# A nanobody interface with an actinomycete peroxiredoxin

The starting design is a 122-residue nanobody that sits against a thioredoxin-dependent peroxiredoxin from Actinomycetes. Its CDR2 loop lies along a target helix, CDR3 spreads over neighbouring strands and loops, and CDR1 makes a small contact. All structures and binding effects described here are computed rather than measured, and may be mistaken.

Target sequence: MLDPGARLPAFALPDQDGTLVSSTSLAGHWALLWWYPRAGSPGCTIEGQELRDRAEQFRAAGCLIVGLSFDTPEENRAWAEEQGFEFPLLSDVDHSVGRLFGVERAPDDQYAAFPLRVSYLVDPAGVVRRTYAVAGVQDHAVSVLSTLTGLRSP

Starting nanobody: QVQLQESGGGLVQPGGSLRLSCSASGSIFSSSIMGWYRQALGKQRELVANINLVGLPFYIDSVKGRFTISRDNAKNMVYLQMNSLKPEDTAVYFCNARRRPDPIGYKPIYYWGQGTQVTVSS

This is the structural model for those sequences.
């Protein structure tokens, strides 16, 4: 996992709609980079729904929501359309970006096909300000919003 | 102002087929996920199918295997081929363009046609 203070890795990945989203697109914005193990799983769906339901609060706080996983664009798209997710879901099908973010599992792990459930709160300068090993999927969005309020107040 | 124009609705018997067509301005079409929603009498509008910029379709479960969405980027046309029609498919069908001017923004812009009636009745 990346530690607070690390610089955002360079990446360019397709979202569920076929649009290439790059790390440079995030410059000038707070961003929550949300790594989820698998599109459509129950835990990922709860986490995504909590983010979806608070999307206006994130926007008002100047924070983008960007999902990332090893799913294909087609898998992410089906999930986003089913759930009404309007934020981008990026597909890292060769795991190369997940490796840079430190969310790839060991090759002999029985869950090696899936990234770790990790979120990064990144500031407008591209610096990681918080790292979350997410355990409480239903509380994650509220926790990030609370942290954003503290970080944006000098 | 963008206009979406639907055509191809009508009355058919159960098991019949219809093909809906929708035209849009080139600037909106080329930057949009194109799709079809429907609204039955007394119901809320629901997504039926859409097709993204690279030609990947999505269908709701109730139409999967019966409906086919396609887009012709040269003609700025989106089509919905509806086969094996059922009475529950009876609705006004709306063409839709969903555009995201900022690829990482939260607020897509939705453009709607006026709708075309599809009635499936024996």
């Amino acid at each position: 996992m990346l530690d607070p203070g690390a610089r955002l890795p360079a990446f360019a990945l397709p979202d569920q709609d076929g649009t290439l989203v790059s790390s440079t697109s995030l410059a000038g914005h707070w961003a929550l980079l949300w790594w989820y193990p698998r599109a459509g799983s129950p835990g990922c769906t709860i986490e995504g729904q909590e983010l979806r339901d608070r999307a206006e609060q994130f926007r008002a706080a100047g924070c983008l929501i960007v999902g990332l996983s090893f799913d294909t664009p087609e898998e992410n798209r089906a999930w986003a359309e089913e759930q009404g997710f309007e934020f981008p879901l990026l597909s890292d099908v060769d795991h190369s970006v997940g490796r840079l973010f430190g969310v790839e599992r060991a090759p002999d792990d029985q869950y090696a096909a899936f990234p770790l459930r990790v979120s990064y709160l990144v500031d407008p300068a591209g610096v990681v300000r918080r790292t979350y090993a997410v355990a409480g999927v239903q509380d994650h969005a509220v926790s990030v919003l609370s942290t954003l309020t503290g970080l944006r107040s000098p | 102002q963008v206009q979406l124009q639907e055509s191809g609705g009508g009355l058919v018997q159960p098991g019949g087929s219809l093909r809906l067509s929708c035209s849009a301005s080139g600037s909106i079409f080329s930057s949009s996920i194109m799709g079809w929603y429907r609204q039955a009498l007394g119901k809320q509008r629901e997504l039926v199918a859409n097709i993204n910029l690279v030609g990947l379709p999505f269908y709701i479960d109730s139409v999967k295997g019966r409906f086919t969405i396609s887009r012709d980027n040269a003609k700025n046309m989106v089509y919905l081929q509806m086969n094996s029609l059922k009475p529950e498919d009876t609705a006004v069908y709306f063409c839709n363009a969903r555009r995201r001017p900022d690829p990482i923004g939260y607020k897509p812009i939705y453009y709607w046609g006026q709708g075309t009636q599809v009635t499936v009745s024996s």

Numbering is sequential along each chain and follows no antibody scheme. Target residues are labelled as such, and all others belong to the nanobody. Each variant is made from, and compared with, the incumbent, the best design so far.

## CDR2 and the CDR3 loop

The first variant has aspartate in place of Asn52, which rests against target Asp17 and Arg77, and phenylalanine in place of Tyr110, which hydrogen-bonds to target Glu86. The predicted interface is far worse than the starting one. No reliable pose emerges, so repulsion from target Asp17 and loss of the tyrosine hydroxyl are only possible causes.

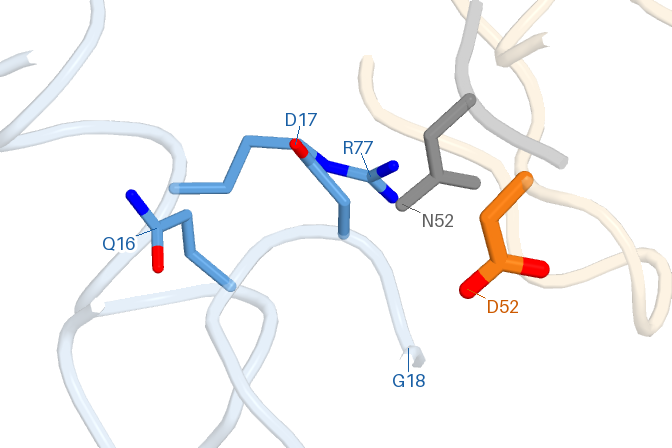
Aspartate in place of Asn52 near target Asp17 and Arg77, with the old side chain gray, the new one orange and target residues blue. In every panel, a dashed line is a polar contact in that particular model; some don't hold up in repeat predictions, and the text doesn't count them.

The next has phenylalanine in place of Gly105, which grazes target Glu86, and proline in place of Lys107, which lies near the like charge of target Arg59. Predicted binding moves upward, and this variant becomes the incumbent. Phe105 lies against target His29 and Leu64, and Pro107 against target Arg59. Added nonpolar contact and relief of repulsion may both contribute.

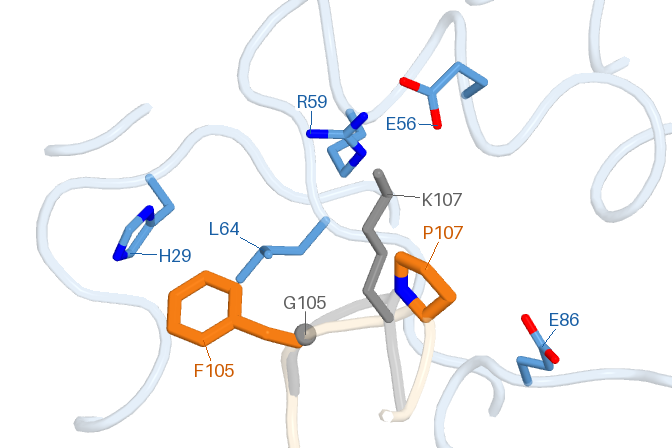
Phenylalanine in place of Gly105 and proline in place of Lys107, near target His29, Arg59 and Leu64.

Isoleucine in place of Leu56, whose backbone bonds to target Arg77, comes with methionine in place of Pro107 and phenylalanine in place of Tyr110, the partners of target Arg59 and Glu86. In the modelled complex, this variant binds less favorably than the incumbent. Ile56 keeps the backbone bond and reaches target Glu74, but neither new CDR3 residue holds a steady contact, which probably outweighs that gain.

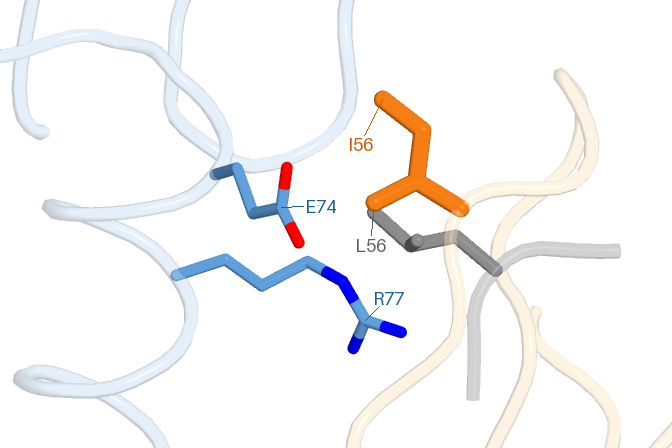
Isoleucine in place of Leu56, near target Glu74 and Arg77.

Histidine in place of Arg100, which bonds to the backbone of target Glu86, is paired with glutamate in place of Tyr106, which nestles among target Ala55, Ile65, Glu86 and Phe87. The expected affinity trails the incumbent's. His100 only brushes target Glu86, and Glu106 has no lasting partner. A carboxylate is plausibly ill suited to a largely nonpolar patch bordered by an acid.

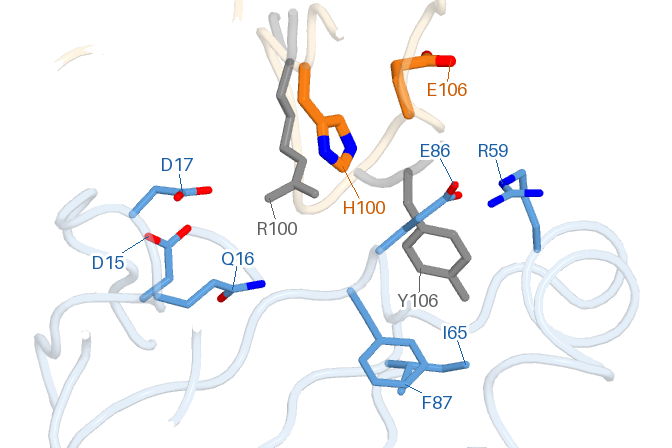
Histidine in place of Arg100 and glutamate in place of Tyr106, near target Ile65, Glu86 and Phe87.

Another variant puts phenylalanine in place of Leu56 and lysine in place of Arg100, altering residues bonded to target Arg77 and Glu86. The computed interface is about as good as that of the incumbent, which stays. Phe56 retains the backbone bond and meets target Glu74, while Lys100 loses the arginine's hydrogen bond. Either that bond matters little or the changes offset each other.

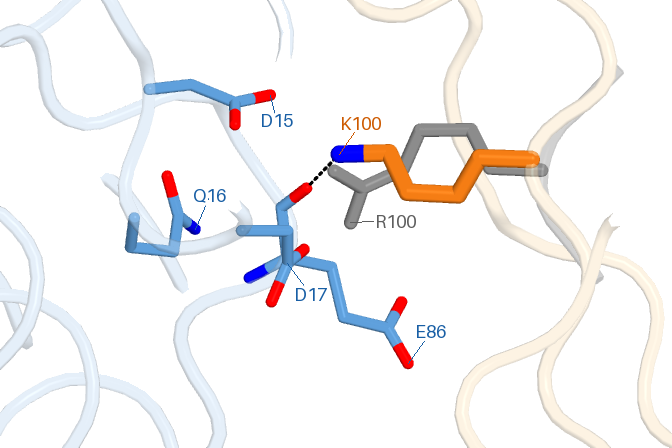
Lysine in place of Arg100, near target Asp15, Asp17 and Glu86.

## The target helix and the Asp17 loop

Tyrosine in place of Phe58 adds a hydroxyl to a ring lying on target Ala78, Glu81 and Glu82. Predicted binding shows no clear movement, and the mutation is not kept. Tyr58 still covers target Ala78 and Glu81, suggesting that either ring serves.

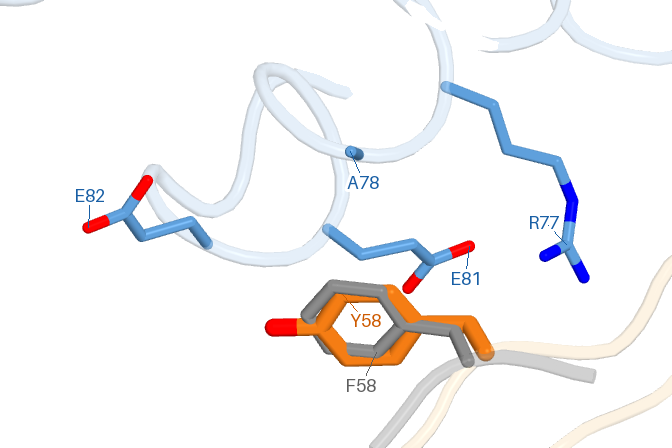
Tyrosine in place of Phe58, near target Ala78, Glu81 and Glu82.

Aspartate in place of Phe58 alters the same helix contact. This variant is modelled to bind far less favorably than the incumbent. It cannot be placed with confidence, but exchanging a broad ring for a small acid beside two target glutamates probably both removes packing and adds repulsion.

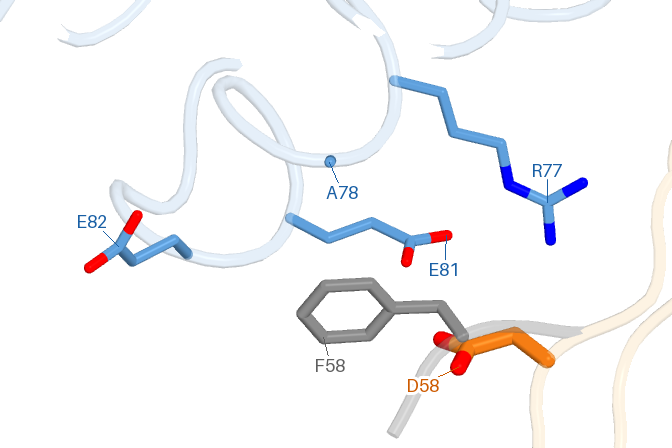
Aspartate in place of Phe58, near target Ala78, Glu81 and Glu82.

Tyrosine in place of Phe58 returns on the helix, now with isoleucine in place of Leu53, which has no steady partner, and tyrosine in place of Pro108, which leans on target Glu86. The predicted affinity exceeds the incumbent's, and all three mutations are carried forward. Ile53 forms a backbone-to-backbone hydrogen bond with target Asp17 and touches target Gly18. Tyr108 bonds to target Asp17 and, through its backbone, to target Glu86, while Asn52 gains a bond to the backbone of target Gln16. Since Tyr58 alone is neutral, the gain probably comes from position 53, position 108 or both.

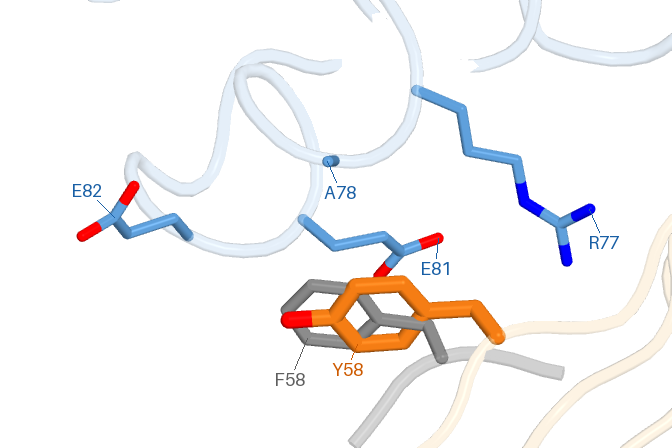
Tyrosine in place of Phe58, beside target Arg77, Ala78 and Glu81.

## Charged residues across the site

The following variant has lysine in place of Ile33, which touches target Asp17; tyrosine in place of Phe105, which covers target His29 and Leu64; and arginine in place of Tyr108, which spans target Asp17 and Glu86. Its interface is predicted to be worse than the incumbent's. Lys33 forms salt bridges with target Asp17 and Glu81, but Tyr105 disengages and Arg108 merely rests on target Glu86. The new charge pairs apparently do not repay the lost packing and hydrogen bonds.

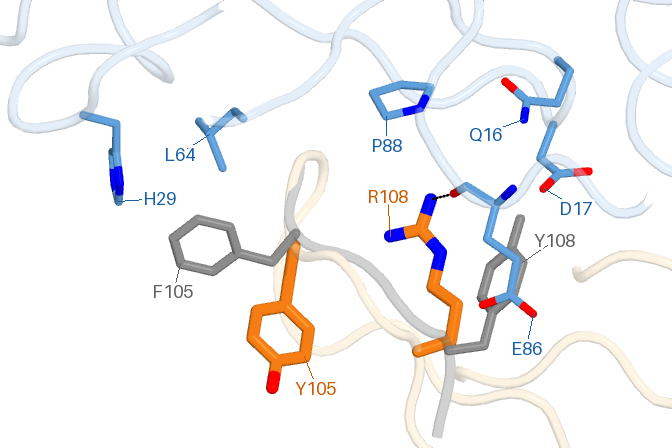
Tyrosine in place of Phe105 and arginine in place of Tyr108, near target Asp17, His29, Leu64 and Glu86.

Glutamate in place of Tyr106, on the patch around target Ile65, is next combined with histidine in place of Pro107, now only skimming target Arg59 and Glu86, and lysine in place of Tyr110, bonded to target Glu86. Computed binding moves steeply downward. Glu106 and His107 both engage target Arg59, and Lys110 pairs with target Glu86, yet most packing at position 106 disappears, along with that of Phe105. Exposed salt bridges compete with water and may be poor substitutes for aromatic contact.

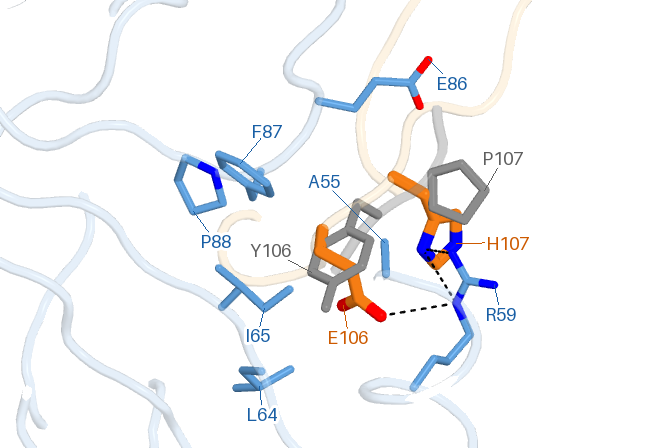
Glutamate in place of Tyr106 and histidine in place of Pro107, near target Arg59, Ile65 and Phe87.

In CDR2, alanine goes in place of Asn50, arginine in place of Asn52 and serine in place of Val54. Asn50 bonds to target Arg77 and Glu81, Asn52 bonds to the backbone of target Gln16, and Val54 touches target Gly18. In the model, the variant binds far less favorably than the incumbent. With no dependable pose, disruption of the asparagines' hydrogen bonds is a reasonable but unconfirmed explanation.

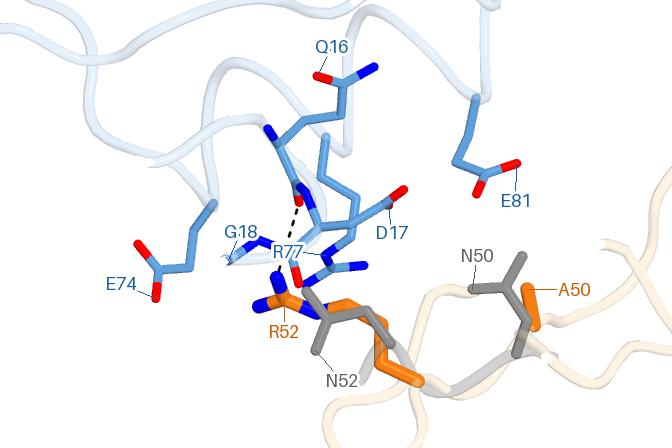
Alanine in place of Asn50 and arginine in place of Asn52, near target Gln16, Arg77 and Glu81.

## The nonpolar patch and its acidic neighbours

Leucine in place of Ile104 reshapes a side chain seated among target Val21, Ser25, Leu26 and Leu64. The expected affinity roughly equals the incumbent's, and isoleucine stays. Leu104 meets the same residues, so this patch seems to accept either isomer. Phe105 loses its contacts without evident cost, suggesting that they are not indispensable.

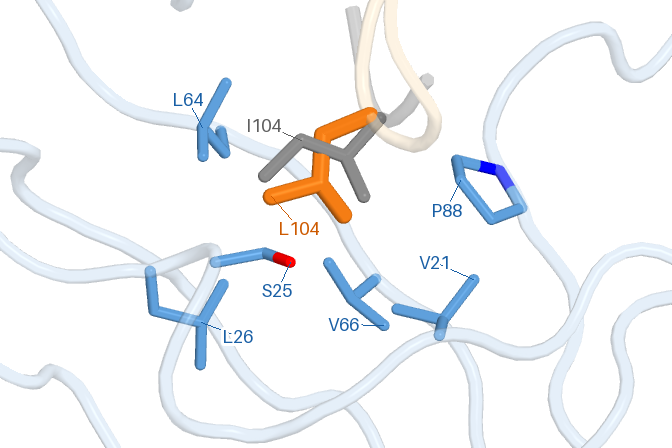
Leucine in place of Ile104, among target Val21, Ser25, Leu26 and Leu64.

Aspartate in place of Tyr58, which lies on target Ala78 and Glu81, accompanies lysine in place of Pro103, which grazes target Thr19, and tyrosine in place of Phe105, the partner of target His29 and Leu64. The predicted interface is far worse than the incumbent's. Lys103 settles against target Thr19, but Asp58 loses the helix packing and Tyr105 holds no contact. Given its earlier effect alone, Asp58 is the likeliest cause.

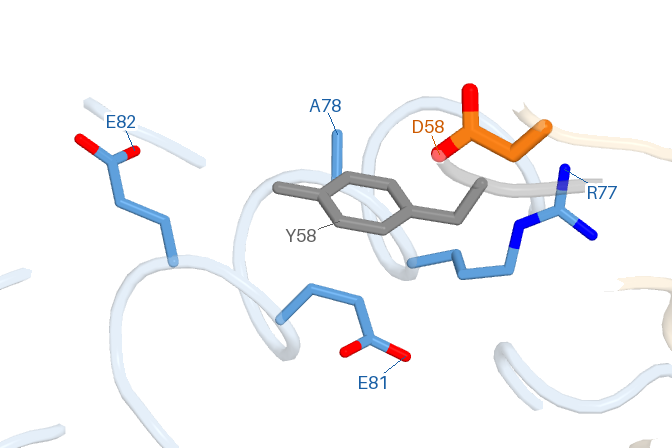
Aspartate in place of Tyr58, near target Arg77, Ala78 and Glu81.

Leucine in place of Ser31, which has no steady contact, joins leucine in place of Ile104, on the nonpolar patch, and arginine in place of Tyr108, between target Asp17 and Glu86. Predicted binding falls sharply. Leu31 remains unengaged, and Leu104 preserves the packing. Arg108 forms a salt bridge with target Asp17 and bonds to the backbone of target Glu86, but Ile53 and Arg100 lose their respective bonds to those residues. Arginine may disturb a network that tyrosine supports, although its effect is not isolated.

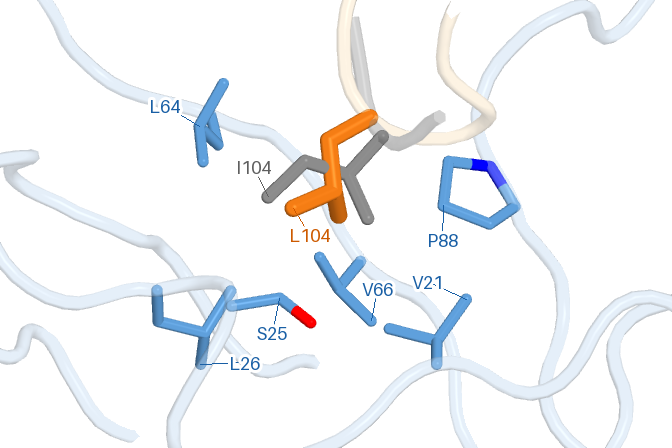
Leucine in place of Ile104, near target Val21, Leu26, Leu64 and Val66.

Valine in place of Ile33 shortens the CDR1 side chain that touches target Asp17. In the modelled complex, this variant binds more favorably than the incumbent and replaces it. Val33 keeps the contact, and Arg98 gains a salt bridge to target Asp17, perhaps because the smaller side chain leaves it room.

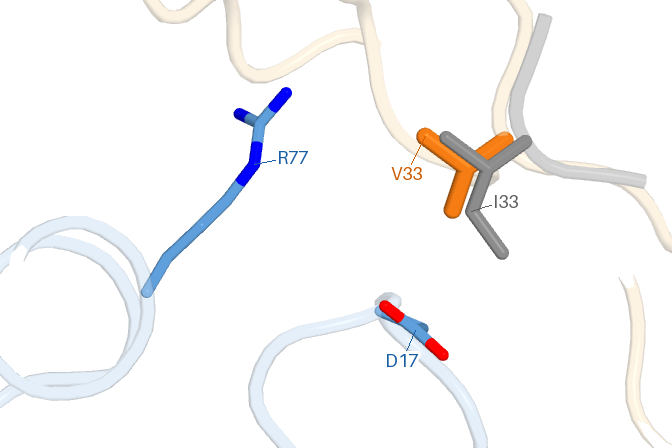
Valine in place of Ile33, near target Asp17 and Arg77.

## The interface as a whole

The best design carries Val33, Ile53, Tyr58, Phe105, Pro107 and Tyr108. Its interface is confidently modelled, and its predicted binding is far better than that of the starting nanobody.

Final nanobody: QVQLQESGGGLVQPGGSLRLSCSASGSIFSSSVMGWYRQALGKQRELVANINIVGLPYYIDSVKGRFTISRDNAKNMVYLQMNSLKPEDTAVYFCNARRRPDPIFYPYIYYWGQGTQVTVSS

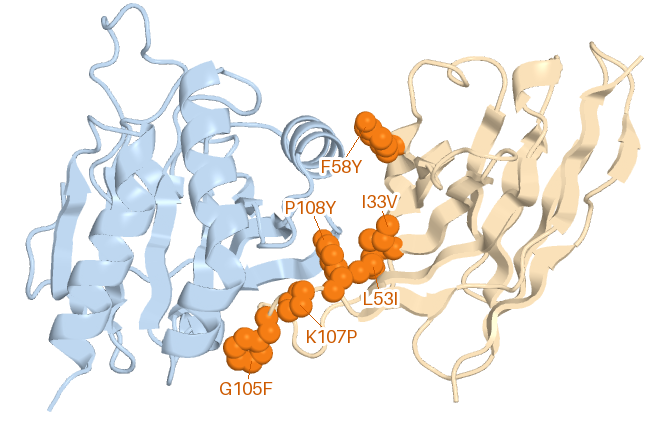
The final complex, with the target pale blue, the nanobody pale orange and side chains that differ from the start as orange spheres.

The predictions favor a binder that surrounds target Asp17, with a compact Val33, hydrogen bonds from Tyr108 and the backbone of Ile53, and salt bridges from Arg98 and Arg100. Along the target helix, they favor retaining the neutral amides Asn50 and Asn52, with phenylalanine or tyrosine at position 58. Around target Leu64, they favor isoleucine or leucine at 104, followed by Phe105, Tyr106 and an uncharged Pro107, while Tyr110 offers a hydrogen bond to target Glu86.

The clearest thing to avoid is aspartate at position 58. Acids at 52 and 106, tyrosine at 105, arginine at 108 and replacement of Tyr110 are also suspect, though each is seen only alongside other mutations. Across this site, the predictions favor preserving aromatic packing and existing hydrogen bonds over trading them for salt bridges.